Antibody Fv variants against a helix-turn-helix domain-containing protein

The target is a helix-turn-helix domain-containing protein: MPYLDHQPEDTWQKRLFDKLKNVEDKLDRLLVLREQEIDTTIRPPLKPEYLDIIDVSKILKVEQKTIYNWVWAGKIPYLKANGRLLFLREEIDEMLRKRDGW

The starting Fv, with heavy (HC) and light (LC) chains each numbered sequentially: VH: QVQLVQSGAEVKKPGASVKVSCKASGYTFTDYIMNWVRQATGQGLEWMGWINAENGNTGYAQKFQGRVTMTRNTSISTAYMELSSLRSEDTAVYYCARLDISGPKESLDYWGQGTTVTVSS VL: QSVLTQPPSVSAAPGQKVTISCSGSSSNIGNHTVSWYQQLPGTAPKLLIYDNNQRPSGIPDRFSGSKSGTSATLGITGLQTGDEADYYCGTKDTSPRPFIVFGGGTKLTVL

Predicted complex (target, then binder):
Amino acid sequence: MPYLDHQPEDTWQKRLFDKLKNVEDKLDRLLVLREQEIDTTIRPPLKPEYLDIIDVSKILKVEQKTIYNWVWAGKIPYLKANGRLLFLREEIDEMLRKRDGW
Amino acid sequence: QVQLVQSGAEVKKPGASVKVSCKASGYTFTDYIMNWVRQATGQGLEWMGWINAENGNTGYAQKFQGRVTMTRNTSISTAYMELSSLRSEDTAVYYCARLDISGPKESLDYWGQGTTVTVSS
Amino acid sequence: QSVLTQPPSVSAAPGQKVTISCSGSSSNIGNHTVSWYQQLPGTAPKLLIYDNNQRPSGIPDRFSGSKSGTSATLGITGLQTGDEADYYCGTKDTSPRPFIVFGGGTKLTVL
Repeated sequence: MPYLDHQPEDTWQKRLFDKLKNVEDKLDRLLVLREQEIDTTIRPPLKPEYLDIIDVSKILKVEQKTIYNWVWAGKIPYLKANGRLLFLREEIDEMLRKRDGW
Repeated sequence: QVQLVQSGAEVKKPGASVKVSCKASGYTFTDYIMNWVRQATGQGLEWMGWINAENGNTGYAQKFQGRVTMTRNTSISTAYMELSSLRSEDTAVYYCARLDISGPKESLDYWGQGTTVTVSS
Repeated sequence: QSVLTQPPSVSAAPGQKVTISCSGSSSNIGNHTVSWYQQLPGTAPKLLIYDNNQRPSGIPDRFSGSKSGTSATLGITGLQTGDEADYYCGTKDTSPRPFIVFGGGTKLTVL
């Protein structure tokens, strides 16, 4: 055999194709995992939701006047912004959660 | 044309009681909180308490707790402040003042003319 | 004995500007809006400024208000002799129930 040219070349080509196939399979798996990760991270992030007095009136099923009295009395968490009353949804929900054991 | 008209001057002896009235007009009486503030001669303003005209709930300054009673009659749009066990240091001008709690205002936007109460032996 | 601290007096000439300070705490000015009241001699107080810097209808724009931290300031420009009065700051306090606190008052003299 003058030189080892066709055995190493055949074996080397097969190893290369096997490695390329393994890389392709790993890429396919990574794409699936990334799709699953994107699917699990697409759920909306928790962001502050600001409510106005009308929204809070509907959620708590009370008149706006009652909410004004609660704001005055310090019985409801609120924010002031540019002459308006705003309420954080999370704080209103927490207020209700504290009452649910009743 | 909001107007708060108070009852006339009173002269009382120590140990007596006084009841001052405040008649509201030009607005929906039950939508606001009525406050009472007094001012002795040459002195500053002293907050006494509030009454919610709609439900009759009250909050009194600790100094007056047990001696002051705030009431209202919604049918005639009138608030009342009664101070008992009067002393000479209760000599002052007594004001009613309307508190606007709609939105972030929380300010005394209209005041009565004042009622002079003199406590002397 | 006032919860809010004001200078007892200020003075300036007609046409000048003055400022009146009001110092409180986190339980009052720090967390609540400030109002200012003008009391002319022999009269009831009148709302001059609400919500820190807002003027009721009929109050000229030479009256201004501001708030920073636990302090508030009333500004009066273009002073007139008719501005001679006592000026009070007021705000809500909540410990533990809502109540109203006033400054001791500032006598403005226009010389």

All structures and effects described here come from computation, and none has been measured in an experiment.

The first design, HC D31Y/I101W, ranks worse than the starting sequence. In that parent, D31 of CDR-H1 forms a salt bridge with target K65, and I101 of CDR-H3 rests against target Y68, N69 and W72. The variant cannot be placed reliably on the target. Either the lost charge or the bulky indole could be responsible.

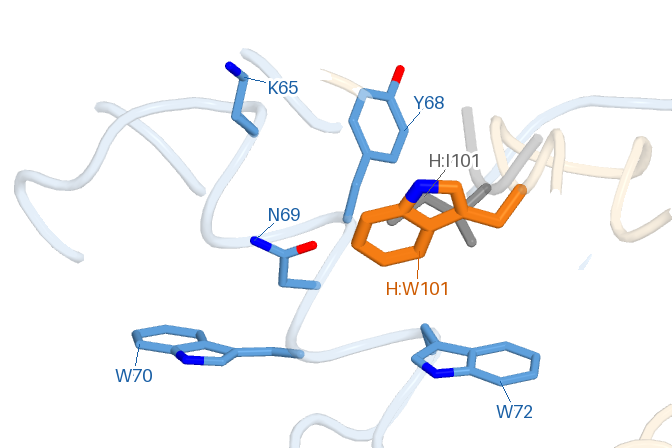
HC I101W overlaid on the parent's pose, with the old side chain gray, the new one orange, and target K65, Y68, N69, W70 and W72 blue. In every panel, a dashed line is a polar contact in that particular model; only those that persist from model to model count as bonds in the text.

HC G103Y/P104L leaves predicted binding essentially unchanged. G103 only grazes target Y68 and L85, whereas Y103 makes a backbone hydrogen bond to Y68. L104 lies against target K80 and L85, giving up the proline's contact with G83 and backbone hydrogen bond to K80. LC N31 gains a hydrogen bond to target K80 while HC N52 loses one to N69, so gains and losses may cancel. The parent sequence is kept.

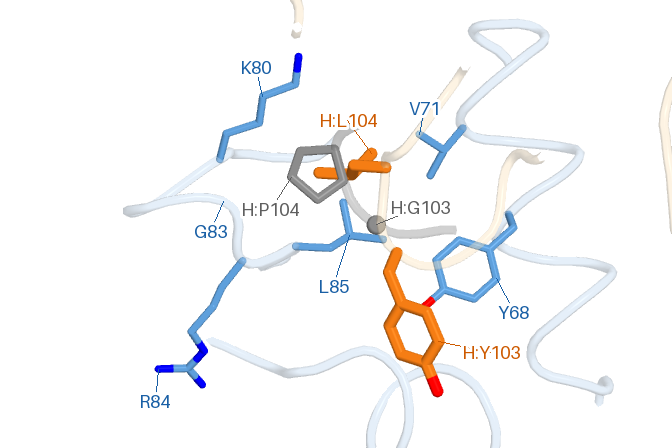
HC G103Y/P104L with target Y68, V71, K80, G83, R84 and L85.

HC N57D, in CDR-H2, ranks better and becomes the parent sequence. Neither residue touches the target consistently, and target K80 loses its hydrogen bond with HC P104 and its packing with LC T33, so the contacts do not explain the gain. A longer-range attraction between the carboxylate and target K75 is one possibility.

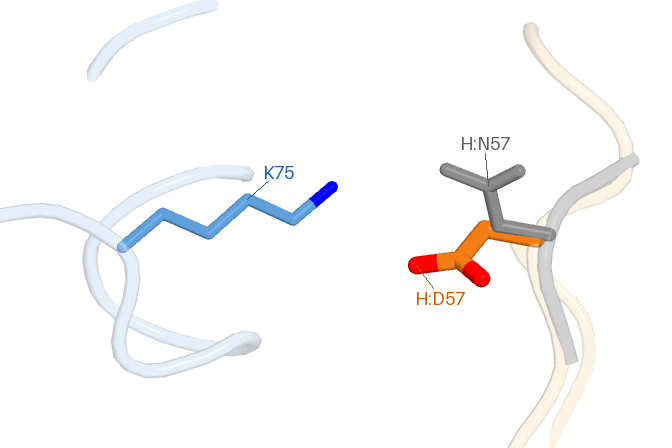
HC N57D and target K75, with the previous binder overlaid on the new pose.

HC I101F with LC T94V is inferior by the score and is dropped. No dependable binding geometry emerges. Since T94 in CDR-L3 has no stable contact in the parent, suspicion falls on the ring introduced beside target Y68, N69 and W72, although the replacements are not separated.

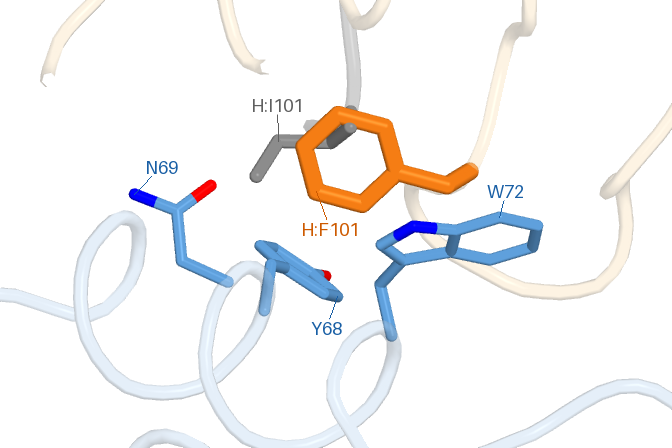
HC I101F with target Y68, N69 and W72.

HC P104L alone ranks level with the parent sequence and is not retained. Leucine exchanges the proline's contact with target G83 for K80 and L85, and the Fv shifts. HC G103 gains a backbone hydrogen bond to target Y68, but HC S102 leaves that ring and HC E106 loses its salt bridge to target K80. These losses plausibly offset the added nonpolar contact.

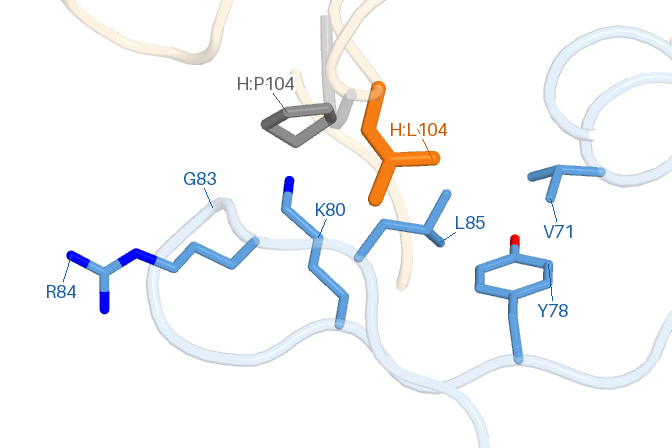
HC P104L with target V71, Y78, K80, G83, R84 and L85.

With HC G103L, predicted binding is reduced, and glycine stays. The parent's light contact with target Y68 and L85 gives way to an uncertain placement of the Fv. Size alone is an unlikely cause, because tyrosine is tolerated here alongside HC P104L, and the contacts leave the result unexplained.

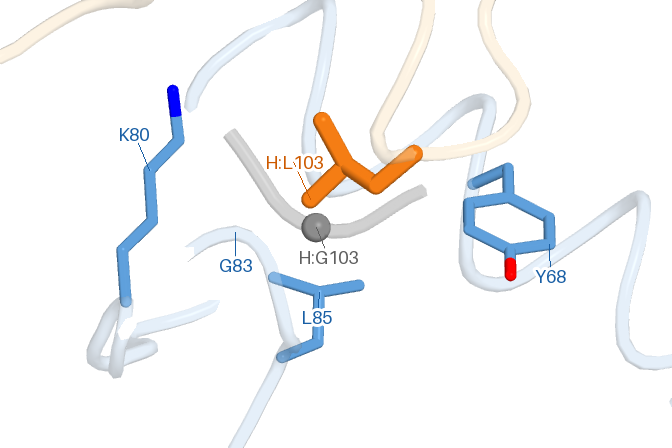
HC G103L with target Y68, K80, G83 and L85.

HC D31N/I101W ranks worse and is set aside. Asparagine keeps the shape of D31 but lacks the charge that pairs with target K65, while tryptophan again displaces the isoleucine at target Y68, N69 and W72. The modelled complex is too uncertain to show new contacts, and either replacement could contribute.

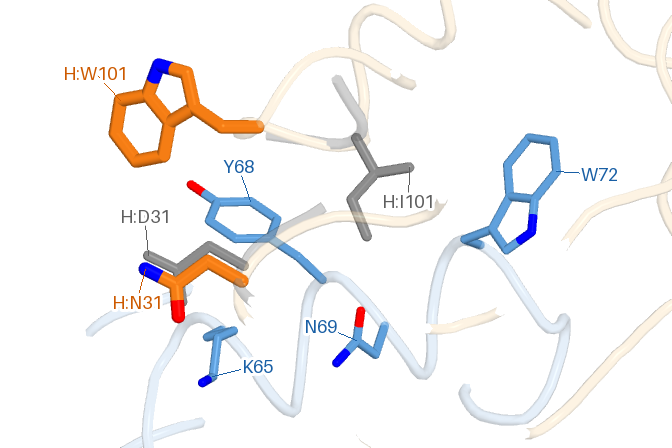
HC D31N/I101W overlaid on the parent's pose, with target K65, Y68, N69 and W72.

HC I101Y is inferior to the parent sequence by the score. Where isoleucine fits against target Y68, N69 and W72, tyrosine yields no trustworthy arrangement. This single replacement shows that an aromatic residue here is enough to lower the ranking, probably because space is limited.

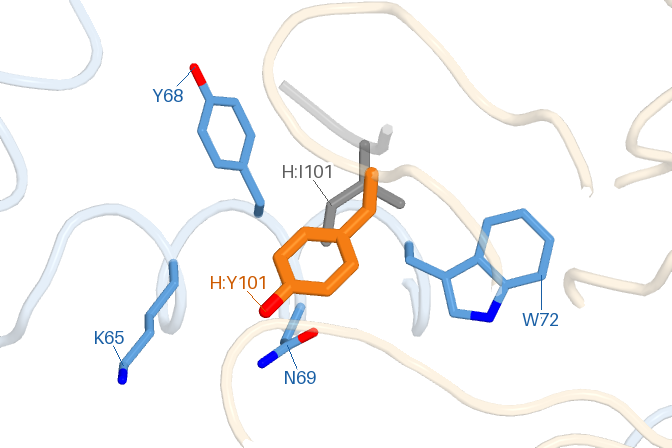
HC I101Y with target K65, Y68, N69 and W72.

HC I101W on its own ranks far worse, so the parent sequence stands. Even with HC D31 available to pair with target K65, the Fv finds no well-defined position. The likely reading is that the site beside target Y68, N69 and W72 holds an isoleucine but cannot accommodate a large, rigid ring.

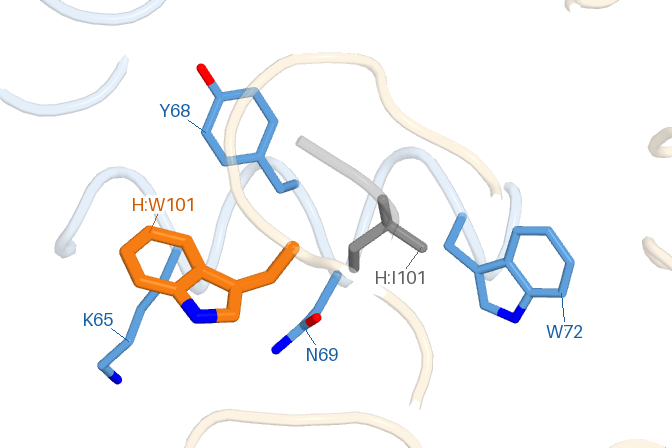
HC I101W with target K65, Y68, N69 and W72.

For HC D57E/G103T, predicted binding is about the same, and neither replacement is carried forward. The longer glutamate reaches target K75 to form a salt bridge that aspartate does not make. Threonine meets target R84 and L85, where glycine only brushes Y68 and L85. The Fv also moves, and the new contacts bring no net advantage.

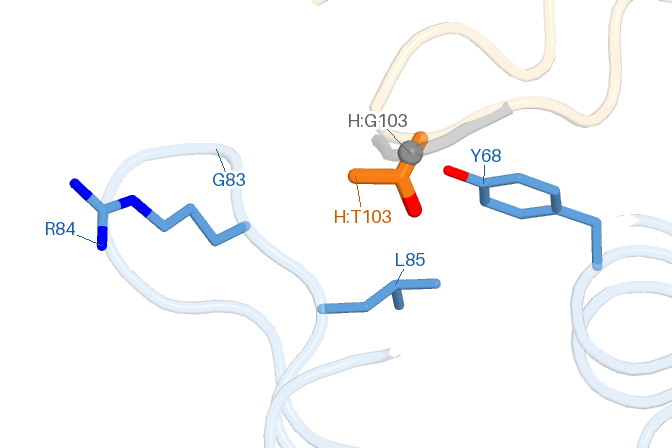
HC G103T with target Y68, G83, R84 and L85.

HC E106D with LC P98N ranks worse and is not kept. Although the Fv shifts, the shorter acid preserves both the contact with target W72 and the salt bridge to K80. In CDR-L3, P98 sits against target W72 and A73, whereas asparagine makes no lasting contact. Loss of this nonpolar packing is the more apparent cause, but a cost from E106D cannot be excluded.

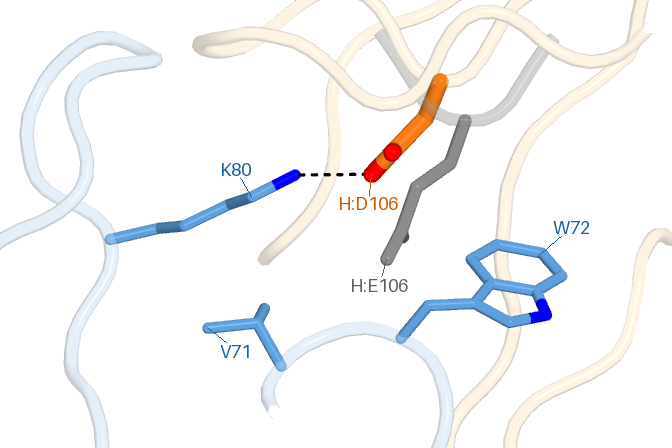
HC E106D with target V71, W72 and K80.

HC I101T ranks far better and becomes the parent sequence. Threonine keeps the isoleucine's contacts with target Y68 and W72 and adds hydrogen bonds to the side chain and backbone of N69. A small branched residue with a hydroxyl appears to suit this site, where an amide lies among aromatic rings.

The Fv settles into a different position, in which HC D31 makes a backbone hydrogen bond to target N69, HC I33 also meets N69, and HC W50 reaches target A73. In exchange, HC N52 loses its hydrogen bond to target N69, HC E54 its salt bridge to K65, and HC P104 its contact with G83.

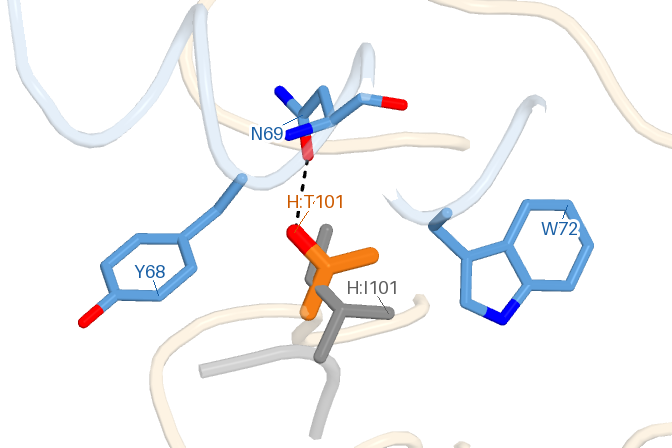
HC I101T with target Y68, N69 and W72.

HC L99N sharply reduces predicted binding, and leucine is retained. In the parent, this CDR-H3 residue lies against target W72, while the variant has no credible bound geometry. A polar amide is probably a poor substitute in the hydrophobic lining around the indole.

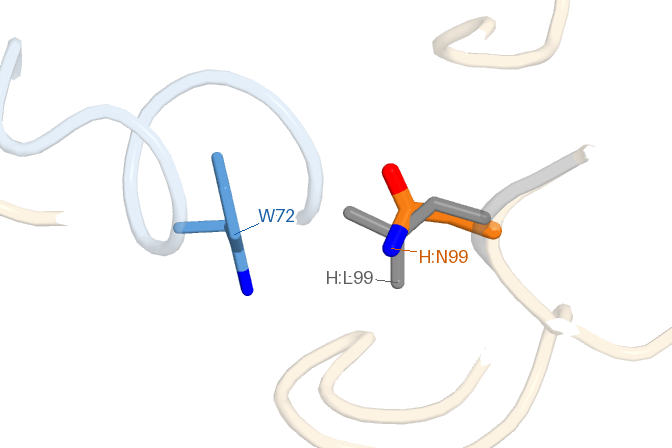
HC L99N overlaid on the parent's pose, with target W72.

HC D57Y is inferior by the score, so aspartate remains. D57 now makes marginal contact with target K75, whereas tyrosine finds no steady partner and the Fv shifts. A preference for negative charge near K75 would fit this result, the advantage over asparagine, and the tolerance of glutamate alongside HC G103T.

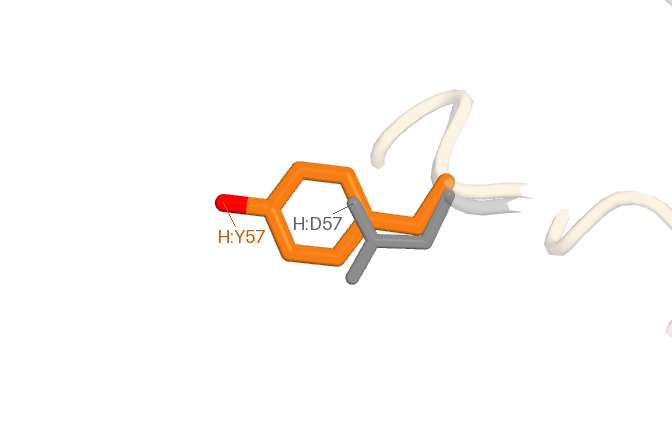
HC D57Y, with the previous binder overlaid on the new pose and no target residue close enough to draw.

HC P104L with LC F99Q improves predicted binding, and both replacements are kept. P104 has no stable contact in this parent, while leucine reaches target Y68, K80 and L85. In CDR-L3, Q99 skims target W72, where phenylalanine makes no consistent contact. HC D31 regains its salt bridge to target K65, and LC N31 gains a backbone hydrogen bond to K80. Meanwhile, HC D100 and S102 lose their polar contacts with target K65, and HC E54 leaves T66. Because P104L is neutral in an earlier parent, the gain could come from F99Q, from a better fit of leucine once HC T101 is present, or from both.

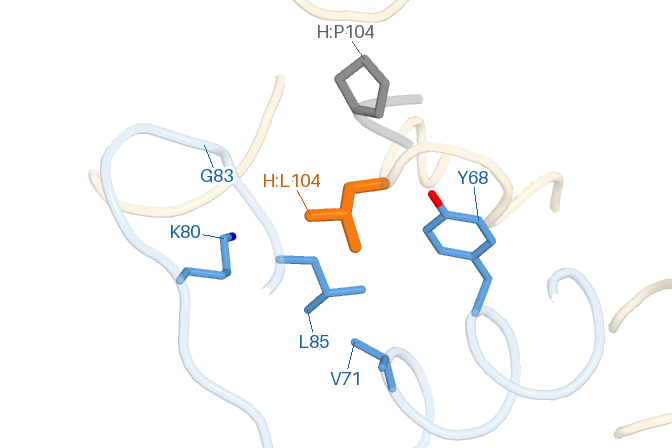
HC P104L with target Y68, V71, K80, G83 and L85.

The best design overall carries HC N57D/I101T/P104L and LC F99Q. It ranks far better than the start, and its interface is predicted with moderate confidence.

Its sequence is: VH: QVQLVQSGAEVKKPGASVKVSCKASGYTFTDYIMNWVRQATGQGLEWMGWINAENGDTGYAQKFQGRVTMTRNTSISTAYMELSSLRSEDTAVYYCARLDTSGLKESLDYWGQGTTVTVSS VL: QSVLTQPPSVSAAPGQKVTISCSGSSSNIGNHTVSWYQQLPGTAPKLLIYDNNQRPSGIPDRFSGSKSGTSATLGITGLQTGDEADYYCGTKDTSPRPQIVFGGGTKLTVL

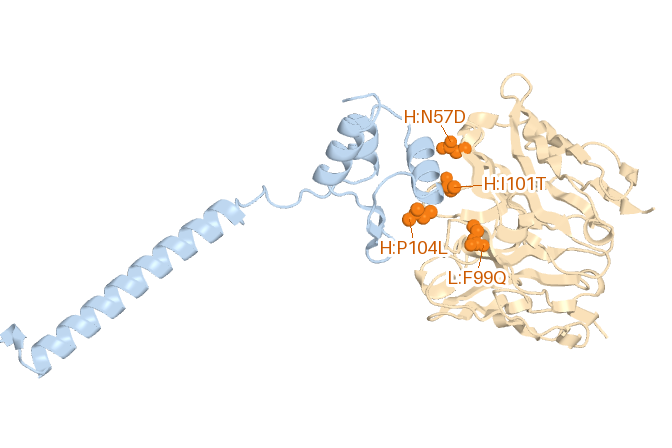
The whole final complex, with the target pale blue, the Fv pale orange, and the side chains of HC N57D/I101T/P104L and LC F99Q as orange spheres.

The predictions favor a binder that surrounds target W72 with mostly nonpolar surface. HC I33, W50 and L99 and LC P98 and I100 provide it, joined by HC E106 and by LC K92, which also hydrogen bonds to the W72 backbone. The clearest preference is at HC 101, for a small, hydroxyl-bearing threonine that touches target Y68 and W72 while bonding to N69.

Around this core, the best model pairs HC D31 with target K65 and places HC L104 against target Y68, K80 and L85, although leucine accompanies a gain only together with HC T101 and LC Q99. An acidic residue is favored at HC 57, near target K75. The predictions argue against aromatic residues at HC 101, asparagine at HC 99, tyrosine at HC 57, leucine at HC 103 and, less certainly, loss of LC P98. Additional contacts at the edge of the site do not necessarily improve predicted binding.